Designing a minibinder against a single-stranded DNA-binding protein

Our target is a single-stranded DNA-binding protein from Betaproteobacteria: MIVIEVEDKPVTEKPWQRDGRSGISRSQTAYAATYDTETGKLKRYPVETRIRLGQDQAPYAPGVYILSPTSIYVGEFDALAVSPKLIGFEDFMAMVAPVIQQQKKAG

We start from this 68-residue minibinder: GSERSEERFRRLLRRLKRRLGDIDNLDVDEIMEIAREVMENMPPRQQMQALQILVEAVERLMERAARQ

The predicted pose of the binder on its target:
């Protein structure tokens, strides 16, 4: 799972208008530790990205997060899709620790 | 400063490399202990590097559970 740093910068707000509707797109600058798609190795440097915020979602505090497993879902036409959601390492471990701990009991 | 942080980071990376060589005995409590040390003592770039190693170790442990 990918590690992401949220930078200490203001939320970016961009107005949009489409088909008679309008709104404000909200996002934060972040840096993601991603893998090279051809070699499968972790890239030497994190890559800049934008984390989209929901309309009423409070911004993430600056810091280092894990990309939540819930960021991946099945979307339209049964295609896998990504909507990035960030969680702390403790919350990530709370999601995955039961699987690891059950394996030790069974073993 | 940054020189003390770099030395602490190098010691932690050596600890992680030793523990990754013995992954069958690495448990959740030790992973959390290391993560807390990282988050309390290191700047964000070093946190990213160390947490990425920890996440990969967690994924290996989960993959083993799925295959057994």

The site is largely hydrophobic. The binder's second and third helices lie against a target helix carrying F89, E90, M93 and I100, and the third also reaches the target's strands around V3 and V64. All structures here are computed, as is every verdict on binding.

Each step modifies the best design so far, which we call the baseline. Substituted residues always belong to the binder, and the partners they touch belong to the target.

1. We begin with L51→A and Q68→D. L51, in helix 3, rests against target V3 and F89, while terminal Q68 grazes Q103. The variant is predicted to perform far worse than the baseline. A51 keeps both partners and D68 has none, so the likely cost is a hydrophobic space less well filled.

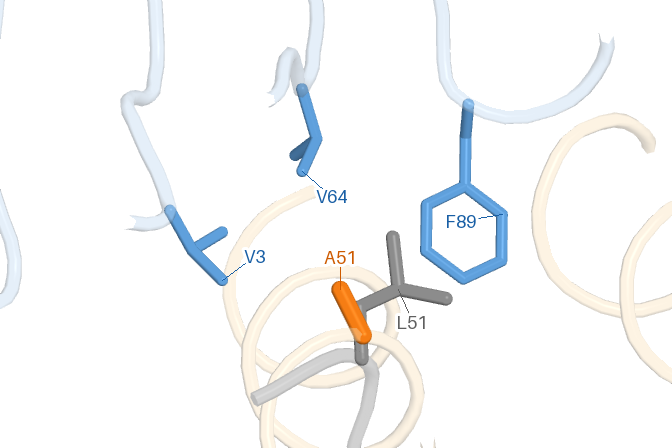
L51→A beside target V3, V64 and F89, with the old side chain gray, the new one orange and target residues blue. In every panel, a dashed line is a polar contact in that particular model; the discussion ignores those that don't recur across predictions.

2. Next come I31→F in helix 2 and L54→A in helix 3. Both original residues touch target F89, and I31 also meets M93. Next to the baseline, modelled binding is much weaker. F31 retains only M93 and A54 loses contact, which suggests a poorer fit around F89.

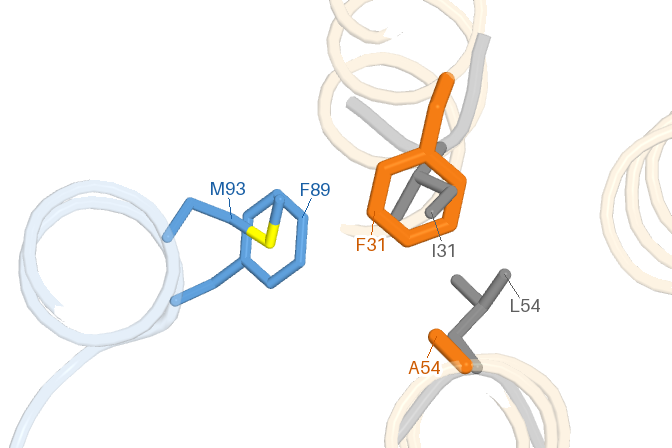
I31→F and L54→A with target F89 and M93.

3. Along helix 3, we try P44→H, V55→M and A65→N. P44 touches target E5, V55 sits among M1, F89 and F92, and A65 meets Q103. Predicted binding is reduced. Yet H44 hydrogen-bonds to E5, M55 adds I66, and N65 bonds to the V99 backbone. These contacts don't explain the decline.

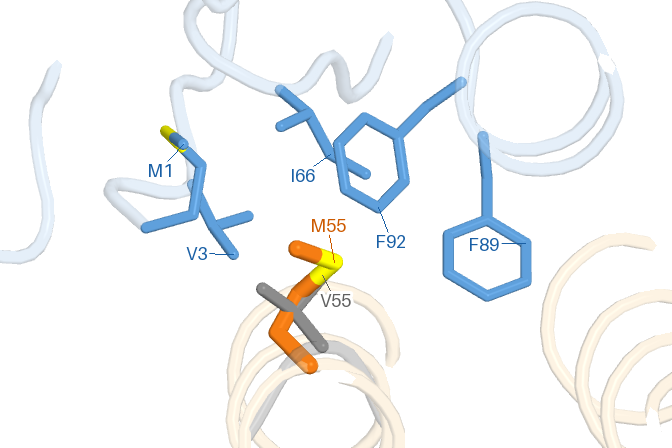
V55→M among target M1, I66, F89 and F92.

4. Now take Q47→F, L51→Q and R64→A. Q47 lies on target V64, L51 on V3 and F89, and R64 brushes Q103. The computed advantage goes to the baseline, by a wide margin. The binder sits differently, with F47 against a patch including Y31 and P46, and Q51 hydrogen-bonding to the M1 and V3 backbone. A new aromatic group and a lost leucine may together favor this rearrangement.

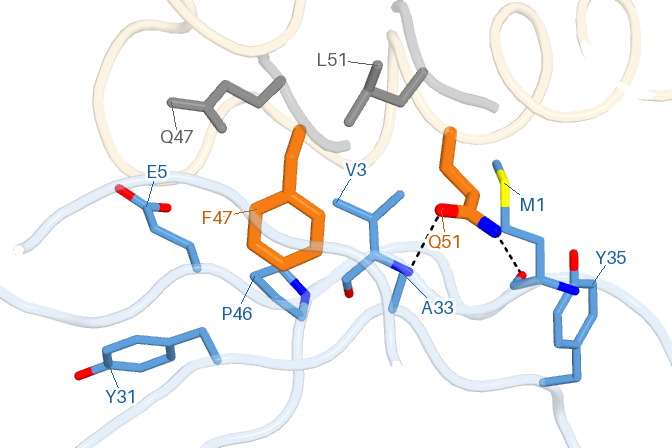
L51→Q and Q47→F near target M1, V3, Y31 and P46, with the old binder laid onto the new pose.

5. V28→A and E56→D shorten two side chains. V28, in helix 2, touches target M93, A97, I100 and Q101, and E56 hydrogen-bonds to Y35. This sequence is expected to bind far more loosely. A28 reaches only A97 and D56 loses the bond, so lost reach at either position could be responsible.

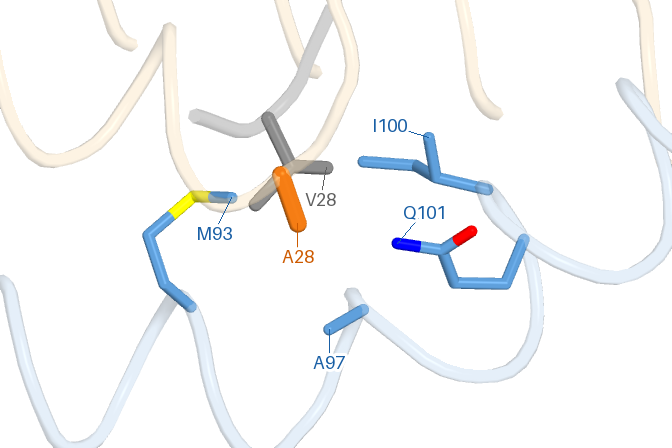
V28→A with target M93, A97, I100 and Q101.

6. Consider R36→K, L51→I and L61→I. R36 forms a salt bridge with target E90, L51 contacts V3 and F89, and L61 contacts I100. The variant performs worse than the baseline in the prediction. Both isoleucines keep their partners, and I51 adds I66, but K36 loses the bridge. Positive charge alone apparently cannot replace arginine's longer, forked side chain.

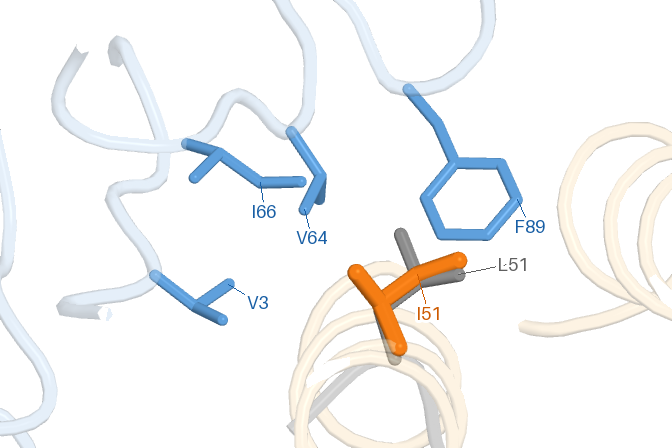
L51→I with target V3, V64, I66 and F89.

7. Here we pair L51→K, at the contact with target V3 and F89, with A65→M, beside Q103. Compared with the baseline, predicted binding is far worse. No reliable placement of the binder emerges, so we have no contacts to read, though burying lysine's charge would plausibly be costly.

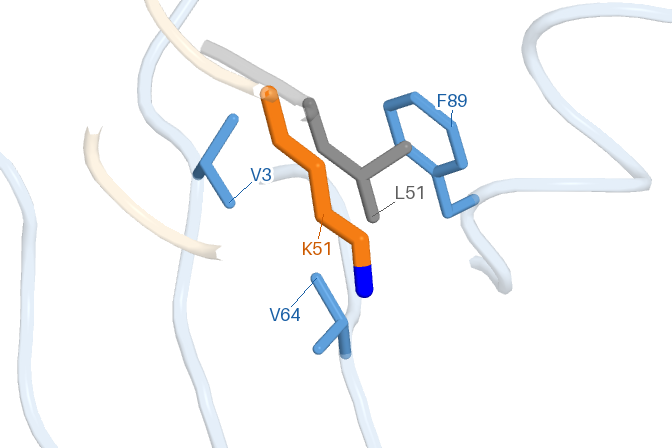
L51→K with target V3, V64 and F89.

8. This step combines Q47→E, E56→R and R64→M. Q47 touches target V64, E56 bonds to Y35, and R64 skims Q103. Modelled binding is essentially unchanged, and we keep the baseline. E47 still meets V64, R56 hardly reaches Y35, and M64 has no steady partner. That hydrogen bond therefore seems dispensable here, unless the other substitutions compensate.

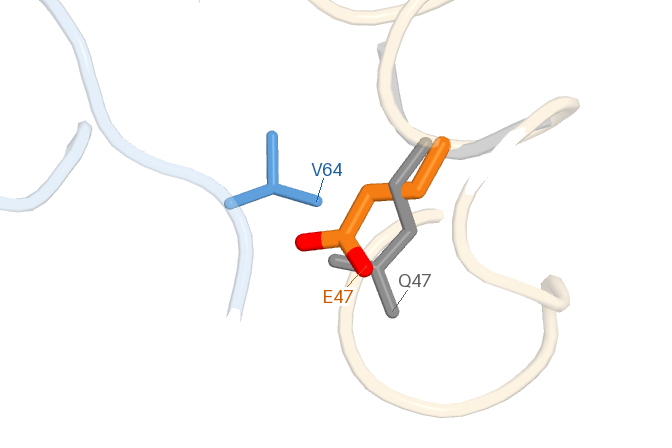
Q47→E beside target V64.

9. We turn to L26→I, L61→I and A65→L. L26, in a loop, has no regular partner, while L61 touches target I100 and A65 touches Q103. The predicted advantage goes to the variant, which becomes our baseline. I26 now meets I100 and makes a backbone hydrogen bond to K104, while I61 and L65 lie against Q103. Binder R36 and M39 also settle onto F89. Broader coverage of the target helix may explain the gain, but we can't credit any one substitution.

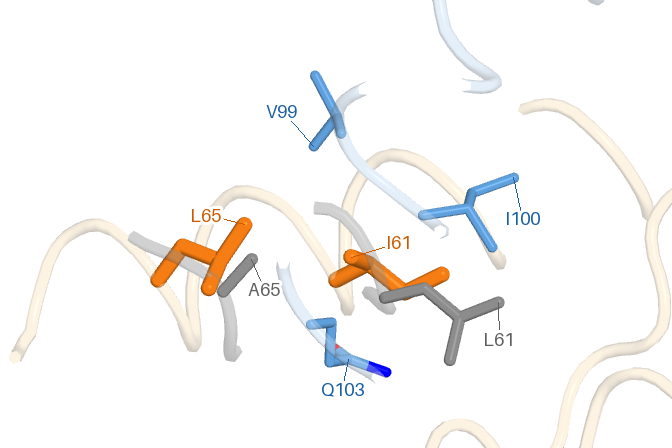
A65→L and L61→I with target V99, I100 and Q103.

10. On that background we try D24→L and R64→K. Both original residues graze target Q103, and D24, in the loop, also grazes K104. The sequence is predicted to bind much more loosely. L24 gains a backbone bond to K104, but binder I26 leaves I100, and R36 and M39 leave F89. Perhaps changes at the edge unsettle the packing farther in.

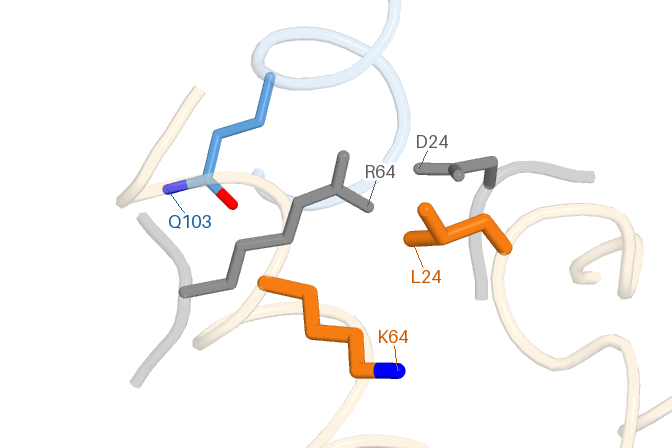
D24→L and R64→K near target Q103.

11. Next are M32→L, L54→P and E56→Q. M32 touches target F89, E90 and M93, L54 now touches F92 and M93, and E56 bonds to Y35. Computed performance falls far below the baseline. L32 keeps its partners, P54 moves to F89, and Q56 loses the bond. Proline is the natural suspect, since it interrupts a helix's backbone hydrogen bonding.

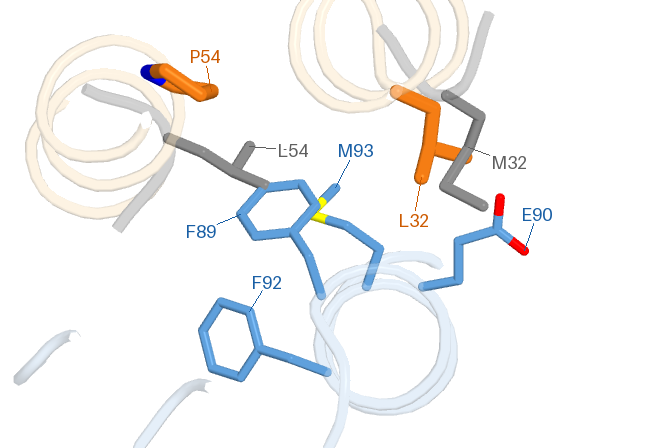
M32→L and L54→P with target F89, E90, F92 and M93.

12. D27→K and E56→R reverse two charges. D27, in the loop, brushes target K104, and E56 bonds to Y35. Beside the baseline, the variant is expected to bind worse. K27 has no stable contact and R56 loses the bond. Since E56→R was tolerated in step 8, repulsion between binder K27 and target K104 is plausible, although the backgrounds differ.

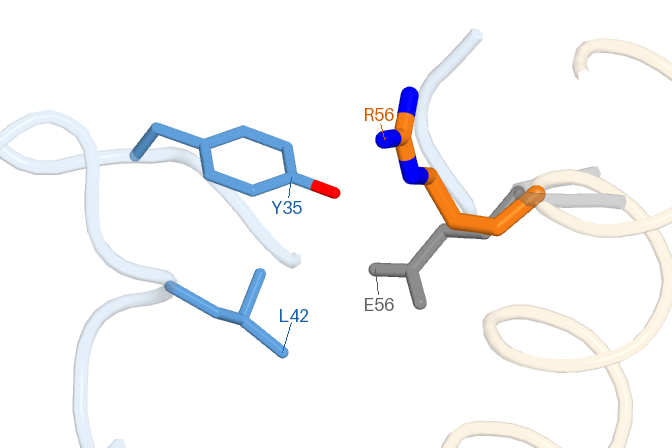
E56→R near target Y35 and L42.

13. Now we introduce A35→K, I61→E and M62→R. A35 touches target F89, I61 touches Q103, and M62 lightly meets M1 and V99. Predicted binding drops sharply. K35 bridges to E90 while binder R36 loses that bridge, and E61 and R62 lie against I100 and V96, respectively. Charges on those hydrophobic residues probably shed water with little in return.

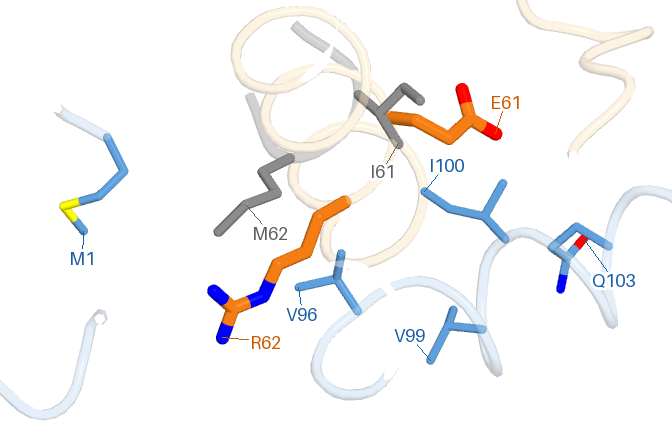
I61→E and M62→R with target V96, V99, I100 and Q103.

14. Take R36→A with L51→I. R36 holds target E90 and F89, and L51 sits among V3, V64, I66 and F89. The modelled comparison strongly favors the baseline. A36 loses both partners and I51 loses V64. As in step 6, the missing salt bridge and the altered branching could each contribute.

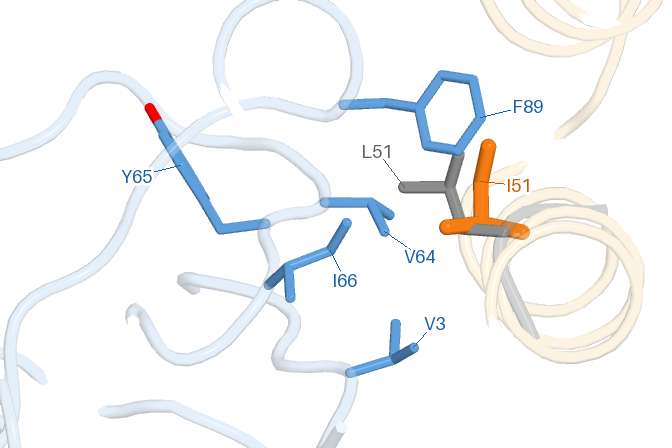
L51→I among target V3, V64, I66 and F89.

15. We pair V28→S, where valine now touches target I100, with R36→K, at the E90 bridge. This sequence is computed to bind more loosely. S28 still meets I100, but K36 only grazes F89 and E90. Lysine again looks an inadequate replacement, and serine may be too polar for its neighbor.

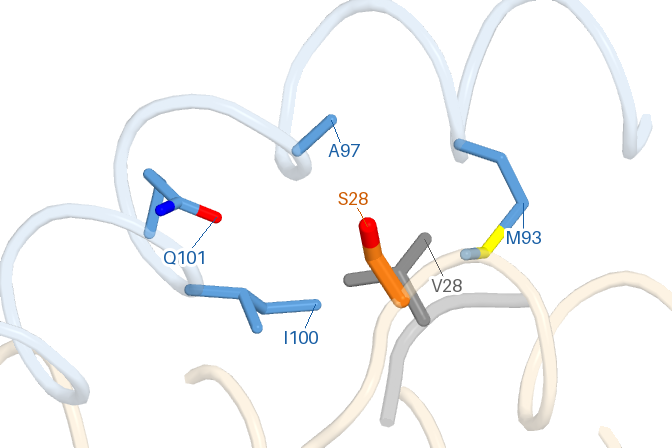
V28→S with target M93, A97, I100 and Q101.

16. Here come A35→L, L51→H and L54→Q. A35 touches target F89, L51 spans F89 and the strands, and L54 touches F92 and M93. The variant is predicted to fare far worse than the baseline. The binder shifts: H51 keeps only V3 and V64, Q54 moves to F89, and L35 scarcely makes contact. Polar groups probably suit this hydrophobic center poorly.

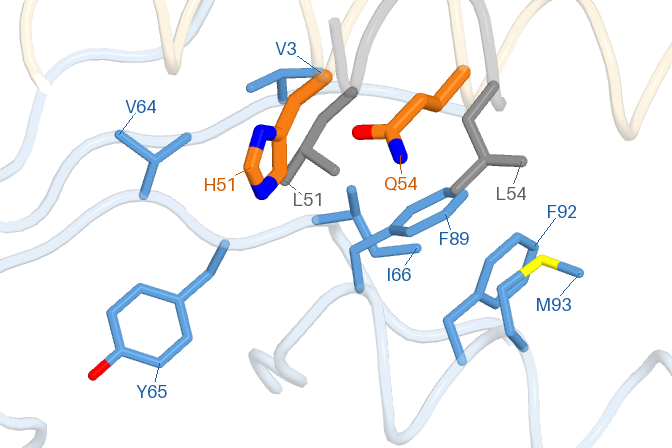
L51→H and L54→Q with target V3, V64, F89, F92 and M93.

17. We combine A35→L, facing target F89, with P44→V, facing E5. Relative to the baseline, predicted binding is better, and both substitutions are kept. L35 and V44 retain those same partners. Leucine may fill the space beside F89 more fully, and valine may adjust the start of helix 3, but their effects aren't separated. This also suggests that the loss in step 16 came from the substitutions accompanying A35→L.

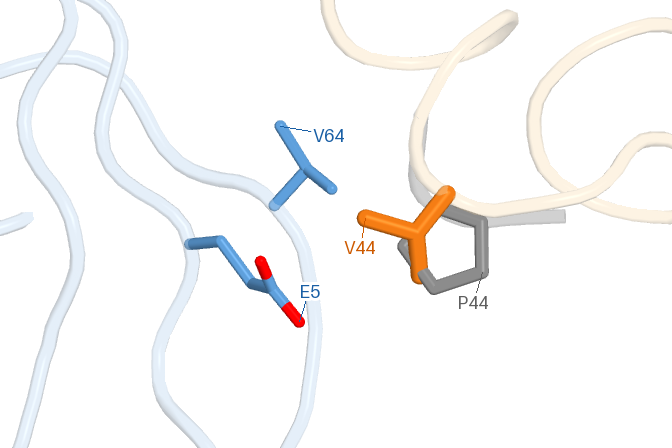
P44→V beside target E5 and V64.

The best design comes from step 17 and carries L26→I, A35→L, P44→V, L61→I and A65→L. It has a confidently modelled interface and is predicted to bind far better than the start. Here is its sequence: GSERSEERFRRLLRRLKRRLGDIDNIDVDEIMEILREVMENMPVRQQMQALQILVEAVERIMERLARQ

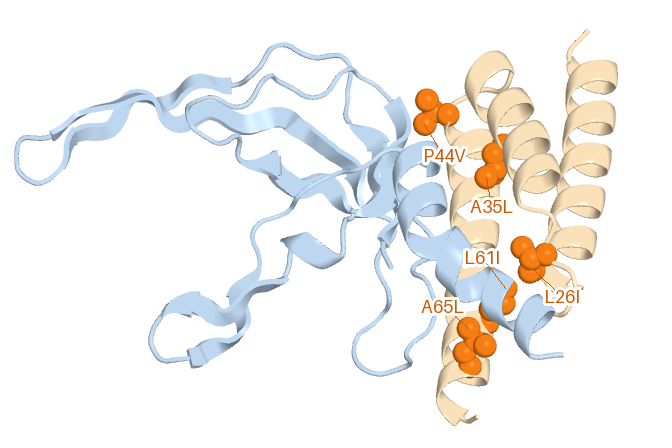
The final complex, with the target pale blue, the binder pale orange and side chains that differ from the start as orange spheres.

So what does this target want? The predictions favor a hydrophobic center, with binder L51 spanning target V3, V64, I66 and F89, and L54 against F92 and M93. Binder M48, V55 and V58 extend that surface, while M32, L35 and M39 surround target F89. They favor arginine at binder position 36 for the E90 bridge, valine at 44 in company with L35, and aliphatic side chains at 26, 28, 61 and 65 toward the far end of the target helix. The hydrogen bond from binder E56 appears more negotiable.

Because substitutions always came in groups, the cautions are inferences. The predictions argue against replacing binder L51 or L54, shortening R36, putting proline in the middle of helix 3, or placing charges against the target's hydrophobic face, even when a new hydrogen bond or salt bridge comes with the change.